Side-chain edits in a minibinder against a Undibacterium DUF2384 protein

The starting design is a helical, 74-residue minibinder that rests its second and third helices and their connecting loop against a DUF2384 domain-containing protein from Undibacterium. All structures and binding outcomes here are computed, not measured in any assay.

Target: MLIKEKSSTAAARASKPVGASKLRSAVKNPTPRLKAVGGRSGTLDPRMFANIVEHGPRGFDAVQLIREGFPAKILKSVSGFFGETEARILSIVRVPATTASRLEKAAAKIDSAATERVYRMGAVTRMAIEIFEDKEHAIAWMRQPNLALGNAMPLELMDTEPGAVSVRQILNAIATGGVA

Starting binder: MSEAEEAEEEFEKLRDRATSVISRARKGRATLSELRKVLIALVLFFLEYPNSPETKALTKLHKAVRAEIDEMEA

Folding the sequences together gives this model.
């Protein structure tokens, strides 16, 4: 009797750069070290932005928060959360470094346009976390150049609504077993 | 006043405010505007005191306020 082997040929993903998701975050020490280069020696505290990822309002509920504005110090928290340079984050949210520094010193808020970009980073990342069921994988995916996006990082497309829509479409396709 | 004492004082006021608006919403006596203001205040607290035990404690109230908003918009 011939055996019928179920095709176990899962579509093996061609070599995808392994992001930070392979890092062993099991260390119980209080300050895990990320690969920060050229900046401060430690990690920037990601907790402020992580609260937006985990608890940020959705849809229409976000309107008043975006109009209120986020504290400027959230920009360093975004940098720590993704493990990206502050310069990269500032470029995406379109806040000049001198402006970010001044607003942070004044304990002031970034404007609504920059707040919306930060909010969008959080909302799309939450969606990625829900789909991958792995926070580190989702963060790495957000940072990985993606061929379907013209080799742009999903993260850097959060500067516009059409860019964010394109990223959400890819995430939806992943969630349904397809490729967008 | 230390940051921990400020967080605790703000926590108590916000906990009471959130509890009140949730109770009133369940009785049909709160508006979407009131609920959204409390939701925003909770998120602003999470931004101000991101690592505090008070932020962790307020998470359940945040979920309850969101649920009331969702129900009123359904």
């Amino acid at each position: 009797m011939l055996i019928k082997e179920k095709s176990s040929t899962a579509a093996a993903r061609a070599s995808k750069p392994v992001g930070a998701s392979k890092l062993r975050s099991a260390v119980k020490n209080p300050t895990p070290r990320l690969k920060a280069v050229g900046g401060r020696s430690g990690t920037l505290d990601p907790r402020m932005f992580a609260n937006i990822v985990e608890h940020g309002p959705r849809g229409f509920d976000a309107v008043q928060l975006i109009r209120e504005g986020f504290p400027a110090k959230i920009l360093k928290s975004v940098s720590g959360f993704f493990g990206e340079t502050e310069a990269r984050i500032l470029s995406i949210v379109r806040v000049p470094a001198t402006t970010a520094s001044r607003l942070e010193k004044a304990a002031a808020k970034i404007d609504s346009a920059a707040t919306e970009r930060v909010y969008r980073m959080g909302a799309v990342t939450r969606m990625a976390i829900e789909i991958f069921e792995d926070k580190e994988h989702a963060i790495a995916w957000m940072r990985q150049p993606n061929l379907a996006l013209g080799n742009a990082m999903p993260l850097e497309l959060m500067d516009t609504e059409p860019g964010a829509v394109s990223v959400r479409q890819i995430l939806n396709a992943i969630a349904t077993g397809g490729v967008a | 006043m230390s940051e921990a004492e400020e967080a605790e004082e703000e926590f108590e006021k916000l906990r009471d405010r959130a509890t009140s608006v949730i109770s009133r919403a369940r009785k049909g006596r709160a508006t979407l505007s009131e609920l959204r203001k409390v939701l925003i205040a909770l998120v602003l607290f999470f931004l101000e005191y991101p690592n505090s035990p008070e932020t962790k404690a307020l998470t359940k109230l945040h979920k309850a306020v969101r649920a009331e908003i969702d129900e009123m918009e359904a």

Along binder helix 2, Ile40, Val43, Leu44 and Leu47 cover a largely hydrophobic target surface that includes Met48, Ile52, Leu65 and Phe70. Binder Arg36 pairs with the target's Asp61, while Phe46 and Pro50 meet the target helix bearing Arg47, Asn51 and His55. Each candidate edits the incumbent, the best binder so far, and is compared with it.

The affinity of the I40F, L44F candidate is estimated to be far lower than the starting design's. Both helix 2 positions still touch the target's Leu65, and Phe40 also reaches its Glu68. However, the pose shifts and binder Pro50 leaves the target's Arg47, suggesting that two aromatic rings are too bulky here.

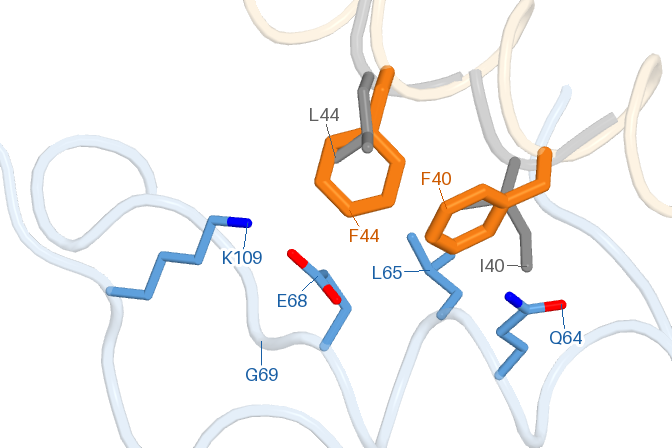
I40F and L44F near target Gln64, Leu65 and Glu68, with old side chains gray, new ones orange and target residues blue. Here and below, any dashes link polar atoms that lie close in one sampled model; the discussion ignores those that don't recur across predictions.

With K37E and N51I, predicted binding is impaired. Position 37 has no steady contact either way. The binder's loop residue Asn51 hydrogen-bonds to the target's Asp45 and lies against its Arg47. Isoleucine cannot form that side-chain bond and meets the target's His55 in a different pose.

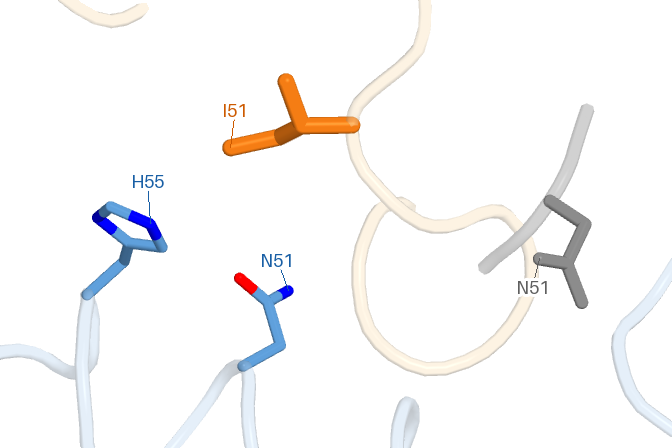
N51I near target Asn51 and His55, with the old binder overlaid on the new pose.

The I40M, R66K candidate is modelled to associate less readily than the incumbent. Met40 keeps the target's Leu65 but loses Gln64. In helix 3, Lys66 gives up arginine's hydrogen bond to the backbone of target Gly56. The pose shifts, and either edit could be responsible.

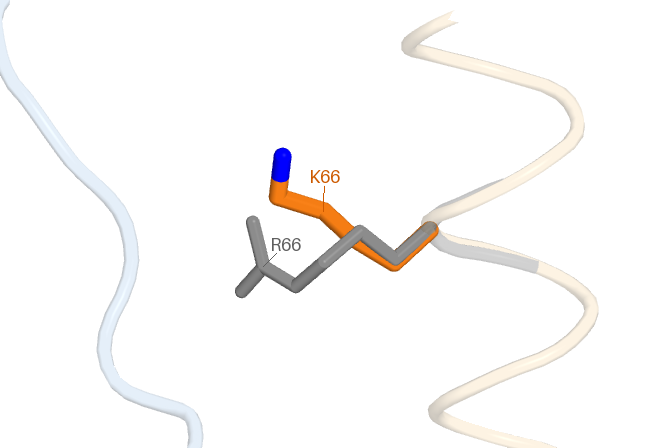
R66K, with the old binder overlaid on the new pose and no target residue near enough to draw.

There is reason to expect that E12L with L44E strengthens binding. Position 12, in helix 1, stays clear of the target. Glu44 trades leucine's packing on target Leu65 and Glu68 for a like charge near Glu68, while binder Ile40 moves from target Leu65 to Pro57. These contacts do not explain the gain. This candidate becomes the incumbent.

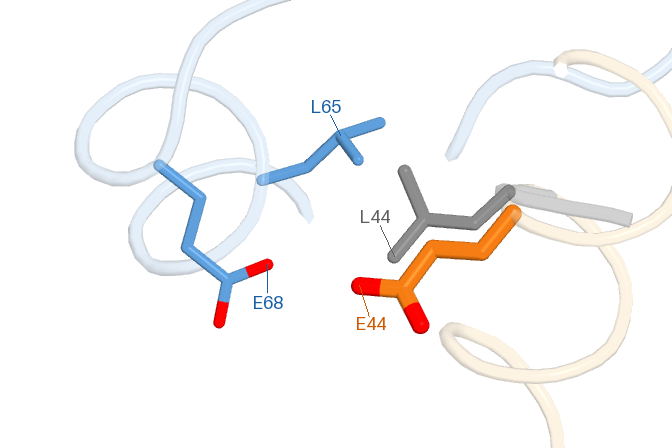
L44E beside target Leu65 and Glu68.

For E48V with R66K, estimated affinity falls below the incumbent's. Binder Glu48 only grazes the target's Lys73, whereas Val48 lies against distant Leu147 and Ala148 in a different pose. Position 66 loses the salt bridge that arginine now makes with target Asp61. The edits may together favor another docking site.

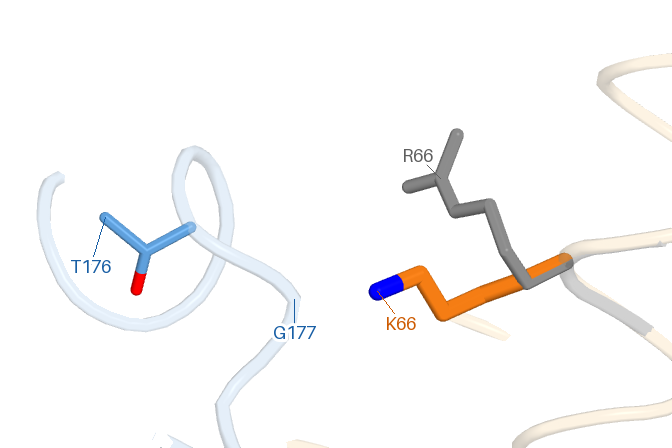
R66K near target Thr176 and Gly177, with the old binder overlaid on the new pose.

The A64G, A67E candidate shows improved predicted binding. Neither helix 3 position has a steady target contact before or after, so any effect is presumably indirect. Both edits are kept.

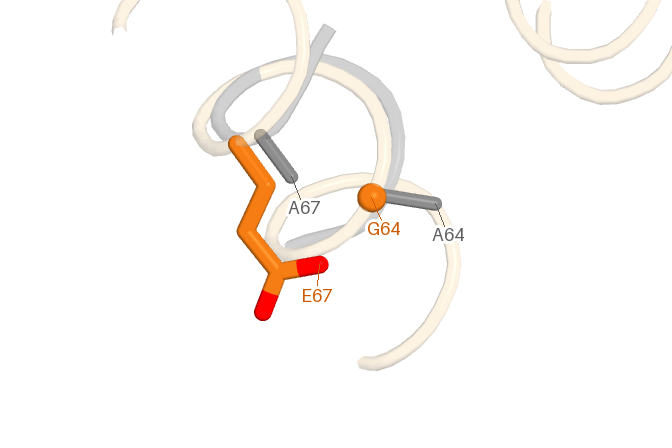
A64G and A67E, with no target residue near enough to draw.

Carrying T59V and R66E, the binder is predicted to associate more readily. Val59 lies against the target's His55 as threonine did, with a methyl replacing the hydroxyl. Position 66 stays peripheral, with arginine brushing target Pro57 and Arg58, and glutamate brushing His55, Gly56 and Arg126. A less polar contact and an acid near target arginines could each help. Both edits carry forward.

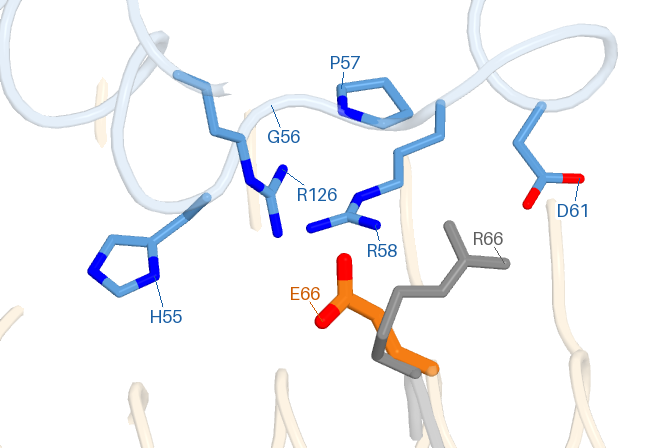
R66E near target His55, Gly56, Arg58 and Arg126.

E44Q with E71R is expected to make binding stronger. Gln44 replaces a like-charge approach to the target's Glu68 with a hydrogen bond, while position 71 remains off the interface. The amide suits its acidic neighbor, although its share of the gain is not isolated. This pair joins the incumbent.

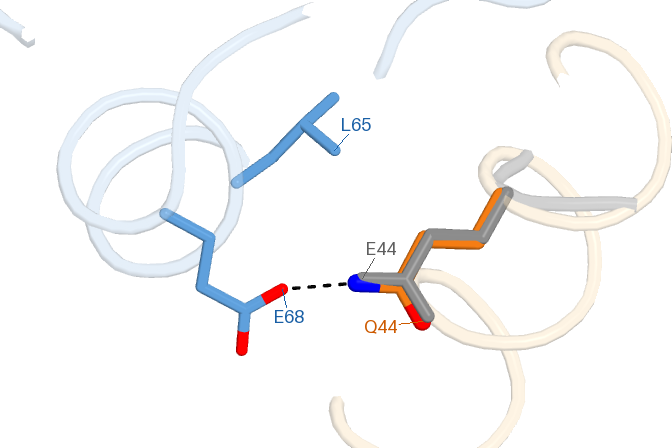
E44Q beside target Leu65 and Glu68.

The R36H, Q44E candidate's affinity is estimated to be much lower. His36 hydrogen-bonds to the target's Asp61 but lacks arginine's salt bridge and its packing on Phe60. Glu44 again puts a negative charge near target Glu68. The pose shifts, and binder Ile69 also loses touch with Asp61.

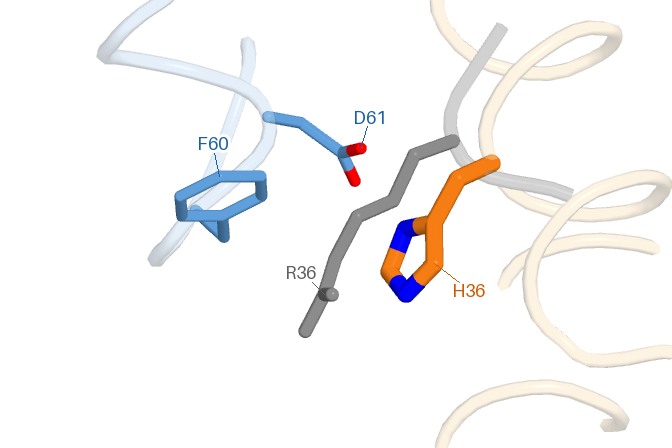
R36H beside target Phe60 and Asp61.

Predicted binding is severely impaired by F46N with P50Q. Binder Phe46 covers the target's Asn51 and His55, and Pro50 fits against its Arg47 and Met48. Both also hydrogen-bond to target Asn51 through their backbones. In the new pose, Asn46 scarcely reaches that residue and Gln50 bonds to the backbone of target Lys35. The two rings probably help seat this end of the binder.

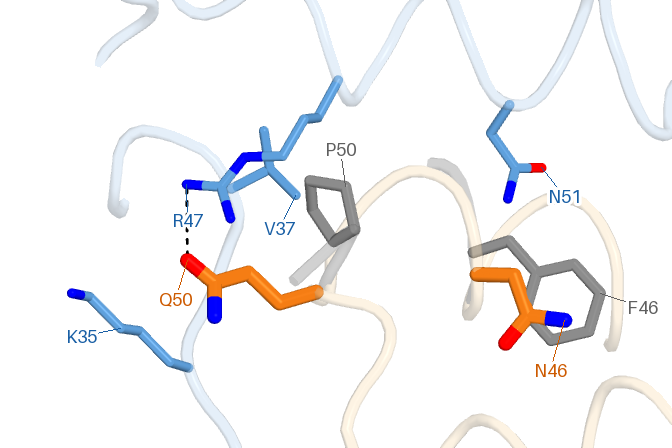
P50Q and F46N near target Lys35, Val37, Arg47 and Asn51, with the old binder overlaid on the new pose.

The F11Y, Q44E candidate is modelled to associate about as readily as the incumbent, which stays. Position 11, in helix 1, makes no steady contact. Glu44 forfeits the hydrogen bond to target Glu68 and the pose shifts, at little apparent cost. This suggests that the bond is dispensable and that R36H drove the earlier large loss.

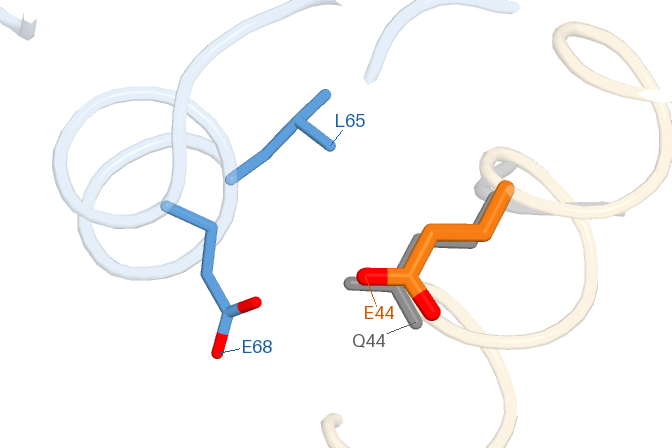
Q44E beside target Leu65 and Glu68.

F11Y with K13A is expected to leave binding essentially unchanged. The pose shifts, but neither helix 1 position engages the target before or after. The edits are not kept.

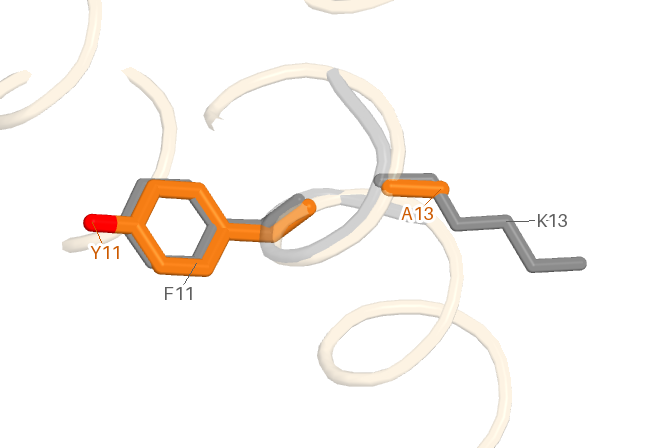
F11Y and K13A, with no target residue near enough to draw.

Estimated affinity for the R36N, P50W candidate is far below the incumbent's. Asn36 bonds to the backbone of target Asp61, without the salt bridge or the Phe60 contact. Trp50 still covers target Arg47 and Met48 but loses the backbone bond to target Asn51, as does binder Phe46. The pose shifts, with both ends of the interface disturbed.

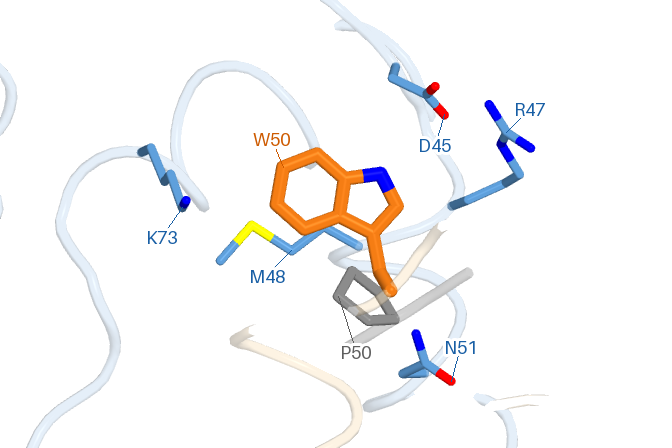
P50W near target Asp45, Arg47, Met48 and Asn51.

The F46A, E66K candidate is heavily impaired in predicted binding. Ala46 retains the backbone bond and packing with target Asn51 but no longer reaches His55, and the pose shifts. Lys66 only skims target Asp61. The missing ring is a plausible cause, although every candidate with Lys66 has also lost ground.

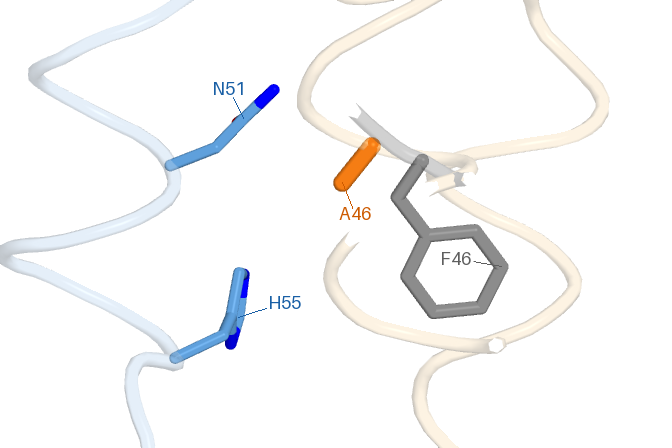
F46A beside target Asn51 and His55.

With F46Q and P50Y, the binder is predicted to associate far less readily. Gln46 makes only glancing contact with target Asn51 and His55. Tyr50 spreads over target Asp45, Arg47 and Met48, but both backbone bonds to target Asn51 disappear. As the pose shifts, the binder's own Asn51 switches its hydrogen bond from target Asp45 to Arg47. A larger ring does not appear to replace proline's fit.

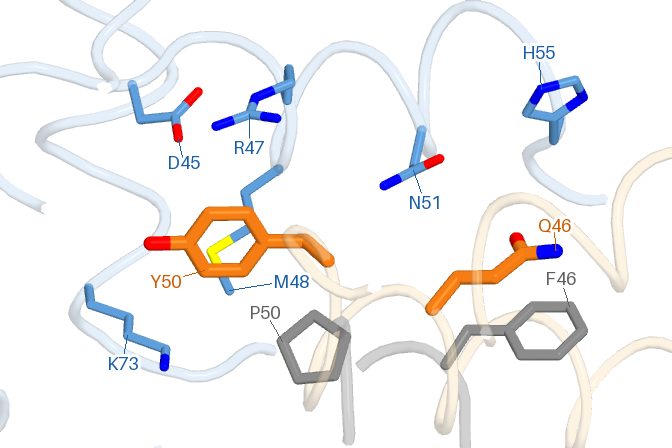
P50Y and F46Q near target Asp45, Arg47, Met48, Asn51 and His55.

There is reason to expect much weaker binding from R36M with T55H. Met36 preserves the packing on target Phe60 but cannot form the Asp61 salt bridge. In helix 3, binder His55 hydrogen-bonds to target Asn51, which threonine only grazed, while Pro50 loses its bond to that residue in a shifted pose. Hydrophobic reach alone seems insufficient at position 36, though T55H may contribute.

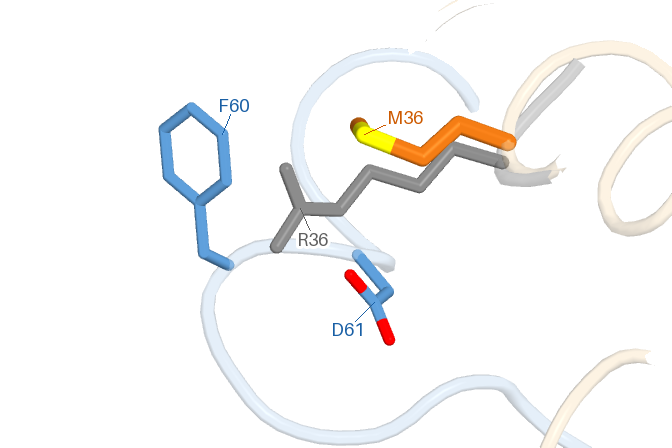
R36M beside target Phe60 and Asp61.

The best design overall carries E12L, L44Q, T59V, A64G, R66E, A67E and E71R. It is predicted to bind far better than the start, with a confidently modelled interface.

Final binder: MSEAEEAEEEFLKLRDRATSVISRARKGRATLSELRKVLIALVQFFLEYPNSPETKALVKLHKGVEEEIDRMEA

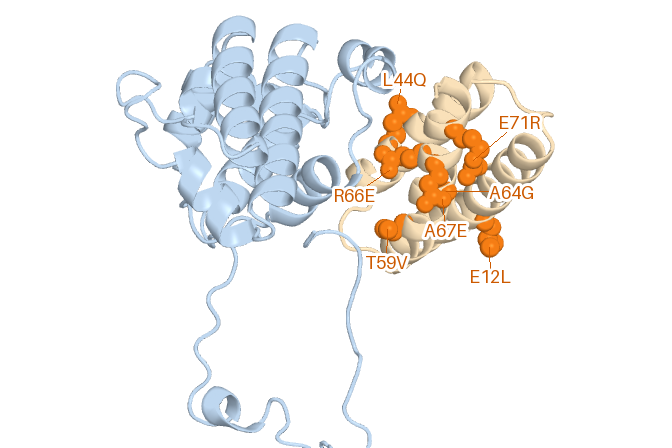
The final complex, with the target pale blue, the binder pale orange and side chains that differ from the start as orange spheres.

The predictions favor a long, positive arginine at binder position 36, spanning the target's Phe60 and Asp61. They also favor an aromatic Phe46 against target Asn51 and His55, Pro50 against Arg47 and Met48, and a polar binder Asn51 facing Asp45. Between these anchors, aliphatic Ile40, Val43 and Leu47 cover the hydrophobic surface, while Val59 and His62 meet target His55. Position 44 accepts glutamine or glutamate, and position 66 accepts glutamate. Because edits came in pairs, these individual preferences remain inferences. The changes to avoid are loss of charge at 36, small or polar residues at 46, replacement of Pro50, paired aromatics at 40 and 44, and probably lysine at 66.